# A nanobody against (3R)-hydroxymyristoyl-ACP dehydratase

The target is (3R)-hydroxymyristoyl-ACP dehydratase from Paenibacillus.

Target sequence: MHFPSIESLIPHRAPFLFVDRLIHLEKGKKAVGIKHISLSEPYLLEAGGKNVFPGTLVLEALAQVSAIAEGKEAADGSLPLLAGLNGFEFTRPVYAGDTLRLEAEIIRKRRGFAISTGTIWIGESMAAQGEILSKD

Starting nanobody, numbered sequentially along the chain: EVQLLESGGGLVQPGGSLRLSCAASGRTGIPDVMAWFRQAPGKERELVSEIDSDGKAAYADSVKGRFTISRDNSKNTLYLQMNSLKPEDTAVYYCNAKLYSPPGIYDYWGQGTLVTVSS

Computed backbone of the complex, before any changes:
């Protein structure tokens, strides 16, 4: 299945584009993206002999997928803005070599904002889950 | 349904060289990322090097300049050339392949090949 390019769906660009490709897209409902944490990532931090990808950037990657899921649903065609992240706790660090599956599903829309569930997987392990708030 | 078979491990003296191979078989297509991991006794498995389907390689700092990863997509084979080997490189080396195919990410591992660097 072919999806639109990520660059056509959101304005983010390297080095601040954290979605490599989509594997699912239901506009206005759900998107699932992939991000491989490469050894060449510019934001890696060395800690304890391992290369760690910062948790805040993992959440940014998830927010980019949620923006893809929402799309240009505002009446003026603008993309939603990230307004908040709630309840996210990481169960493990994210390292170079990990491949993230980033799931965002819209669960509520109100006038001027949306709430989505965001889930981050590494293999079969849930690395984090929480809520994403966005505003028009 | 992807099988990975490593070969080329063995006993080598410090300063020596080894070349590891990993043959991928099954209904794979071309894996999106292939990688070498290693696990030394008493330590966690660590990423050594990785290479994407376009041939872009990356290396852990501990092996930069000594190890070279490459892949031959026509043979579905991954290689690791290890030069200037040190005792600290002693580990079981694992081949890893990742395929990004809807609806998911498929992650495959070999059984490993032992590299021992000792005088």
């Amino acid at each position: 299945m072919h999806f639109p390019s990520i660059e056509s769906l959101i304005p983010h660009r390297a080095p601040f584009l954290f979605v490599d490709r989509l594997i699912h897209l239901e506009k206005g409902k759900k998107a699932v993206g992939i991000k491989h944490i490469s050894l060449s990532e510019p934001y890696l931090l060395e800690a304890g002999g391992k290369n760690v990808f910062p948790g805040t950037l993992v959440l940014e990657a998830l927010a980019q997928v949620s923006a893809i899921a929402e799309g240009k649903e505002a009446a003026d065609g603008s993309l939603p803005l990230l307004a908040g992240l709630n309840g996210f706790e990481f169960t493990r660090p994210v390292y170079a070599g990990d491949t993230l599956r980033l799931e965002a599903e819209i669960i509520r829309k109100r006038r001027g904002f949306a709430i989505s569930t965001g889930t981050i997987w590494i293999g079969e392990s849930m690395a984090a889950q929480g809520e994403i708030l966005s505003k028009d | 349904e992807v099988q990975l078979l490593e070969s080329g491990g063995g006993l080598v003296q410090p300063g020596g060289s080894l070349r590891l191979s990993c043959a991928a078989s099954g209904r794979t297509g071309i894996p999106d990322v292939m990688a070498w991991f290693r696990q030394a006794p008493g330590k966690e498995r660590e990423l050594v090097s990785e290479i994407d389907s376009d041939g872009k390689a990356a290396y852990a700092d501990s092996v930069k300049g000594r190890f070279t990863i490459s892949r031959d997509n026509s043979k579905n084979t991954l290689y690791l050339q290890m030069n200037s080997l040190k005792p600290e490189d002693t580990a079981v080396y694992y081949c890893n392949a990742k395929l990004y195919s809807p609806p998911g990410i498929y992650d495959y591992w070999g059984q490993g090949t032992l590299v021992t660097v000792s005088s």

All structures and changes in binding described here were predicted computationally, and none was confirmed by measurement.

## CDR2, CDR3 and the region around target H36

The first step combined Y59→N, K98→G and G104→D in the nanobody, and it scored far below the starting design in silico. K98, in CDR3, had rested against the target's H36 and T99, whereas Y59 and G104 only grazed target L39 and I23. The variant had no reliable docked position. Losing the long lysine side chain is a plausible cause, though it was not tested alone.

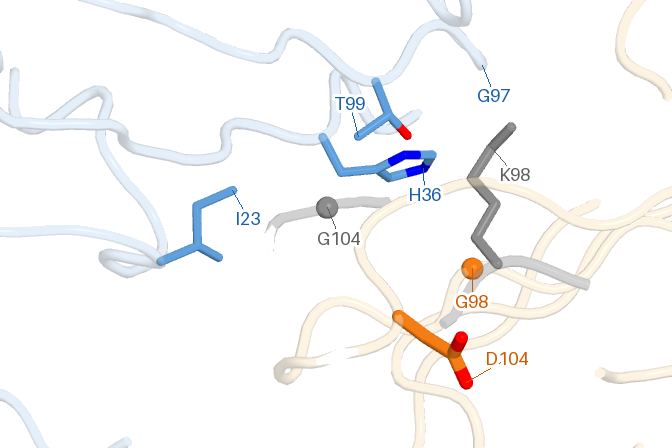
K98→G and G104→D near target I23, H36, G97 and T99, with old side chains in gray, new ones in orange and target residues in blue. Throughout, dashed lines are the polar contacts of just the one model drawn; only those that persist from model to model count as bonds in the text.

Next came D32→N with E50→R, a pair predicted to diminish binding greatly. D32, in CDR1, had formed a salt bridge with target R21. E50, in CDR2, had hydrogen-bonded to target H36, S38 and the backbone of L39. Asparagine lacks the charge for that bridge, and arginine cannot replace a carboxylate as a hydrogen-bond acceptor. Either could explain why the model found no convincing complex.

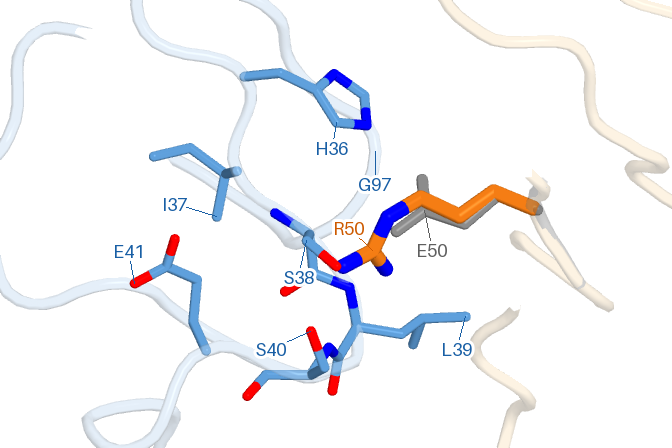
E50→R, laid onto the earlier design's pose, beside target H36, S38, L39 and S40.

With E50→Y and K98→N, the nanobody was again far less likely to bind, by the model, and its placement was uncertain. Both original residues had contacted target H36. A bulky ring probably could not reproduce the glutamate's hydrogen bonds, and asparagine has less reach than lysine.

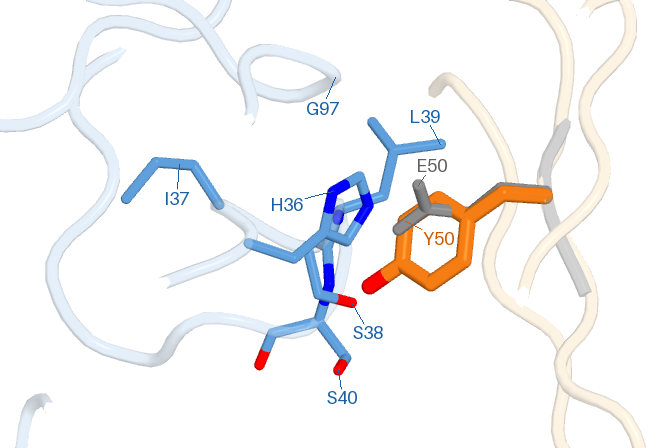
E50→Y, laid onto the earlier design's pose, beside target H36, S38 and L39.

V33→T, Y59→L and P103→F together underperformed badly in silico. CDR1's V33 had leaned on target H36, while Y59 and P103 made only glancing contact with the target. Threonine puts a polar hydroxyl in place of a valine methyl, which may have spoiled that packing, but with no dependable complex the cause remained open.

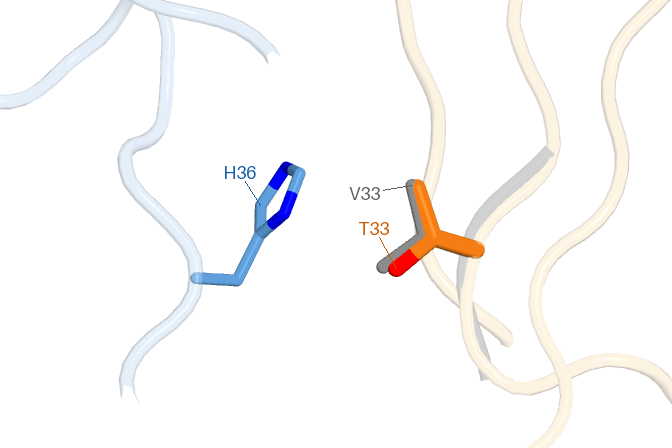
V33→T next to target H36.

## CDR1, CDR3 and the strands carrying target R21 and I34

The single mutation Y100→M was predicted to boost binding. In CDR3, the tyrosine had lain against target R21, I34 and T99. Methionine kept those partners, reached H36 too, and made a backbone hydrogen bond with R21. Its flexible, nonpolar side chain may have settled more closely onto these strands. This variant became the parent sequence.

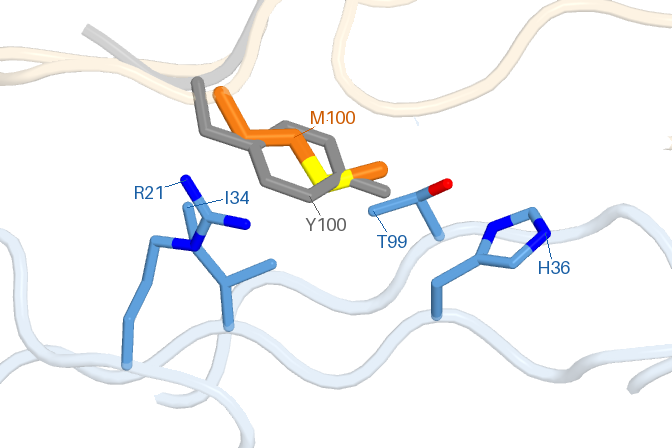
Y100→M among target R21, I34, H36 and T99.

Pairing D32→W with P102→E left predicted binding about unchanged. W32 traded the salt bridge for packing against target D20, R21 and I34, and the nanobody's K98 gained a hydrogen bond to the backbone of target G97. However, M100 lost its hydrogen bond and its contacts with I34 and H36, and E102 gave up the proline's contact with target I23. The M100 parent was kept.

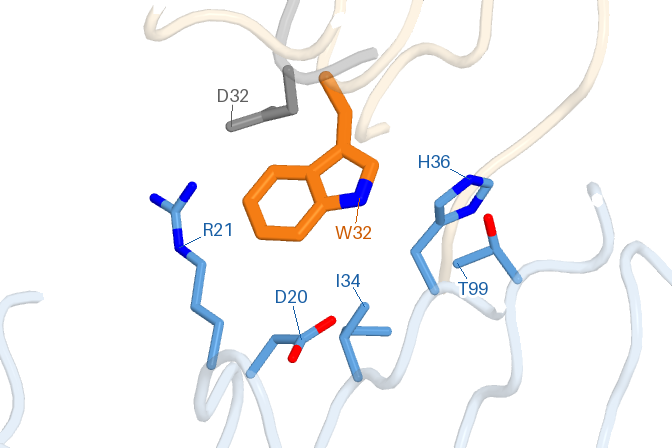
D32→W near target D20, R21, I34, H36 and T99.

On its own, P102→E was predicted to bind worse than the parent sequence. The proline had sat against target I23, but glutamate only brushed I23 and M1, and the nanobody's M100 stopped packing against R21. In this version of CDR3, proline may have helped hold its neighbors in place.

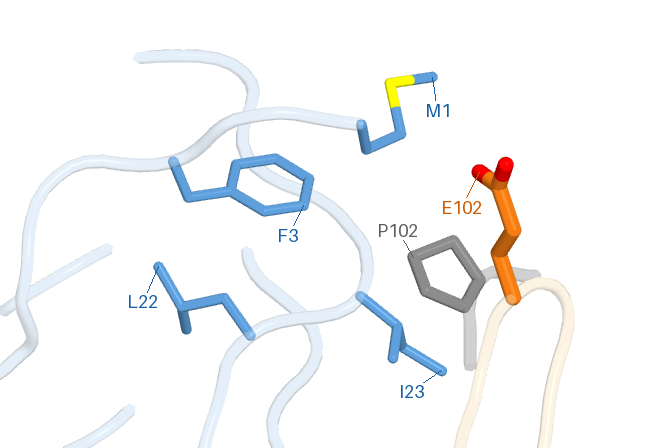
P102→E near target M1, F3, L22 and I23.

The following step made two CDR2 mutations, K56→S and Y59→F, and scored below the parent in silico. The lysine's faint contact with target S40 disappeared, while phenylalanine skimmed L39 just as tyrosine had. Nearby, E50 no longer packed against target S38, so these peripheral residues may have mattered indirectly.

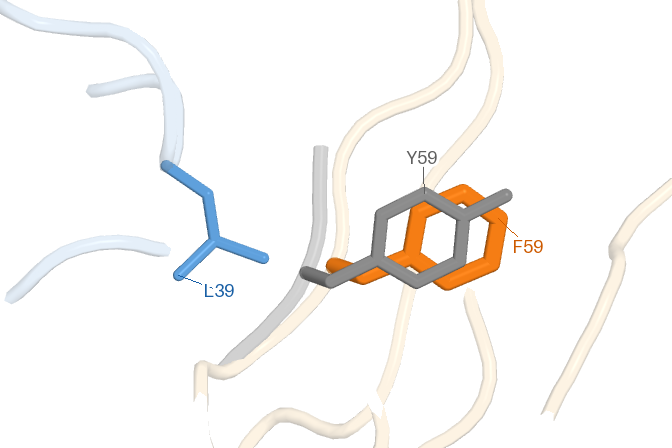
Y59→F beside target L39.

Tried alone, D32→W performed about as well as the parent in silico. The indole spread across target D20, R21, I34, H36 and T99, and K98 again bonded to the target's G97 backbone. The salt bridge was gone, as were M100's hydrogen bond and its packing on I34 and H36. W32 and M100 seemed to compete for one surface, so the new contacts largely replaced old ones.

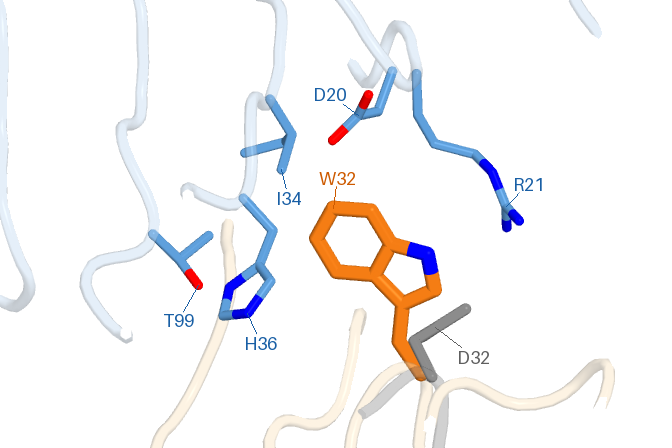
D32→W with target D20, R21, I34, H36 and T99.

Combining D32→W, P102→E and D107→E also made no clear difference to predicted binding. W32 covered target D20, R21, I34 and H36, while E102 and E107 found no lasting partner, and D107 had had none either. K98 gained the G97 hydrogen bond but left H36, E50 lost its packing on target L39, and M100 lost its bond to R21. The contacts did not explain why P102→E carried no apparent cost alongside W32.

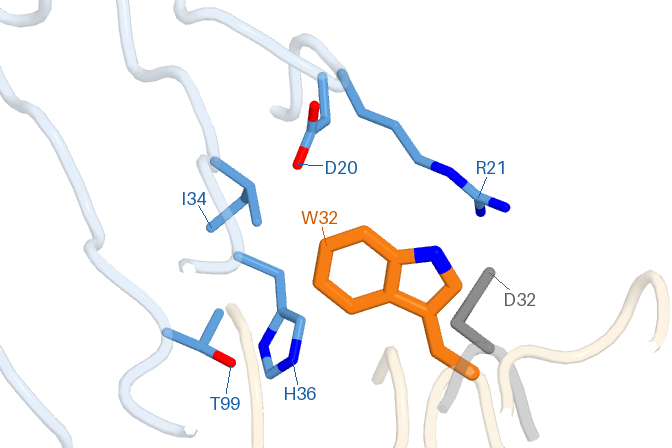
D32→W beside target D20, R21, I34, H36 and T99.

## CDR3 and the surface from target I23 to T99

Y59→L, P102→N and I105→D were together predicted to diminish binding sharply. The nanobody's I105 had packed against target I34, T99 and R101. Aspartate held none of these, N102 let go of target I23, and L59 remained marginal. Framework residues F37 and L47 picked up contact with target G97, but V33 lost H36, and M100 lost its packing on R21 and T99. A short, charged side chain probably suited the nonpolar surface of I34 poorly, although the mutations were not separated.

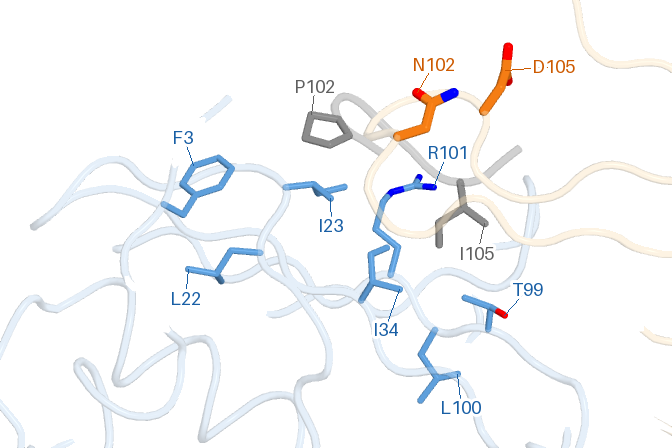
I105→D and P102→N near target I23, I34, T99 and R101.

A step with D32→W and S101→R scored level with the parent in silico. W32 lay against target D20, R21 and I34, with the familiar exchange: K98 gained its G97 bond while M100 lost its hydrogen bond and its hold on I34 and H36. The nanobody's S101 had only grazed target I23, and the arginine made no consistent contact. M100 remained the only mutation carried forward.

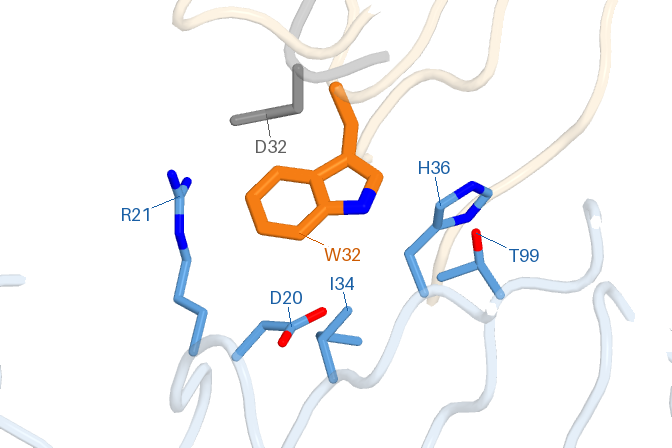
D32→W close to target D20, R21 and I34.

The CDR3 trio M100→W, S101→R and I105→V outperformed the parent in silico. W100 lacked methionine's backbone hydrogen bond, but covered target R21, I34, H36 and T99 and extended to D20. V105 kept target I34 and T99 while giving up the target's R101. The nanobody's own new R101 sat near the like-charged target R21, an unlikely source of benefit.

Tryptophan at position 100 thus reached the surface W32 had covered, without requiring the loss of D32. That is an appealing explanation, though no variant isolated it. All three mutations entered the parent sequence.

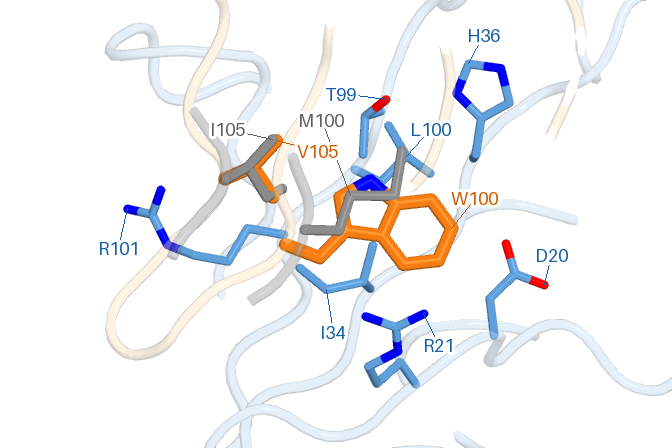
M100→W and I105→V against target D20, R21, I34, H36, T99 and R101.

With P102→E and P103→E, the nanobody was predicted to bind better than this new parent. Position 102 switched from packing against target I23 to packing against M1, and position 103 lost its light touch on target I23 and R101. These contacts hardly explain the gain, especially as P102→E had underperformed in the M100 parent. Removing both prolines may have let the altered loop relax, or the acids may have offset the neighboring arginine's charge. Both mutations were carried forward.

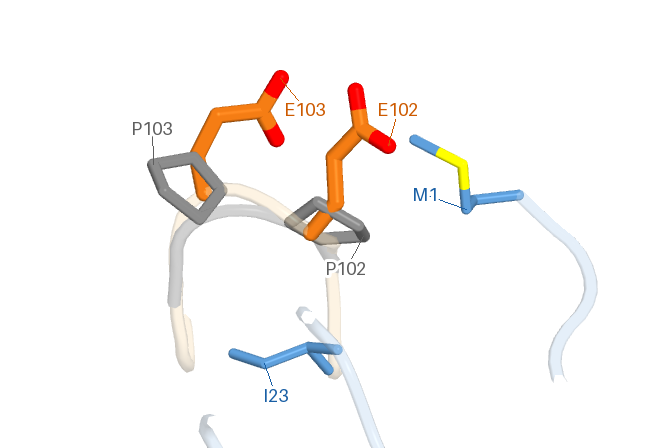
P102→E and P103→E near target M1 and I23.

D32→Y, K56→G and R101→D in the nanobody gave a variant that scored below the parent in silico. Y32 gave up the salt bridge to target R21, instead packing against H36 and T99 and hydrogen-bonding to T99. W100 gained target I23 but lost D20 and H36, and K98 lost T99. Positions 56 and 101 had little or no target contact before or after. As with W32, an aromatic residue at 32 appeared to crowd position 100, and the parent was retained.

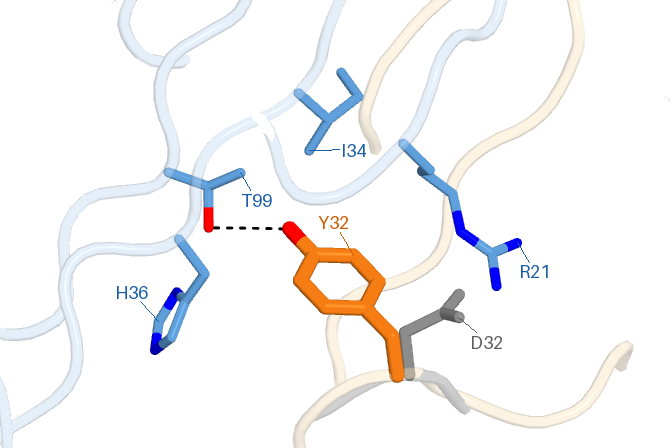
D32→Y among target R21, I34, H36 and T99.

## The interface as a whole

The best design carried Y100→W, S101→R, P102→E, P103→E and I105→V, all in CDR3. It was predicted to bind far better than the starting nanobody, with a confidently modelled interface.

Final sequence: EVQLLESGGGLVQPGGSLRLSCAASGRTGIPDVMAWFRQAPGKERELVSEIDSDGKAAYADSVKGRFTISRDNSKNTLYLQMNSLKPEDTAVYYCNAKLWREEGVYDYWGQGTLVTVSS

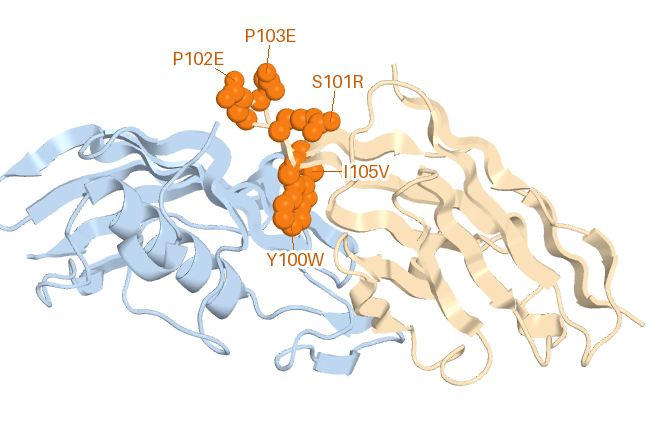
The final complex, with the target in pale blue, the nanobody in pale orange and side chains that differ from the start as orange spheres.

The predictions favor a large hydrophobic side chain at nanobody position 100, spread over target R21, I34, H36 and T99. Methionine beat tyrosine, and the best design used tryptophan. Beside it, they favor a branched nonpolar residue at 105 against target I34 and T99, and an aspartate at 32 pairing with target R21.

They also favor keeping E50 for its hydrogen bonds to target H36, S38 and L39, and V33 and K98 for their packing on H36. Every variant that changed one of these lost its predicted pose, though always with other mutations present. Elsewhere, the nanobody's L47 and A58 supplied nonpolar contact with target L39, and E44 paired with target K50, but none of these was varied.

The computed results argue against an acid at 105 and against adding an aromatic at 32, which appeared to compete with position 100 for no net gain. Light contact was no guarantee of freedom, since every variant altering Y59 fared worse. Glutamates at 102 and 103 were favored as a pair in the loop containing W100, R101 and V105, and should not be assumed to help in another.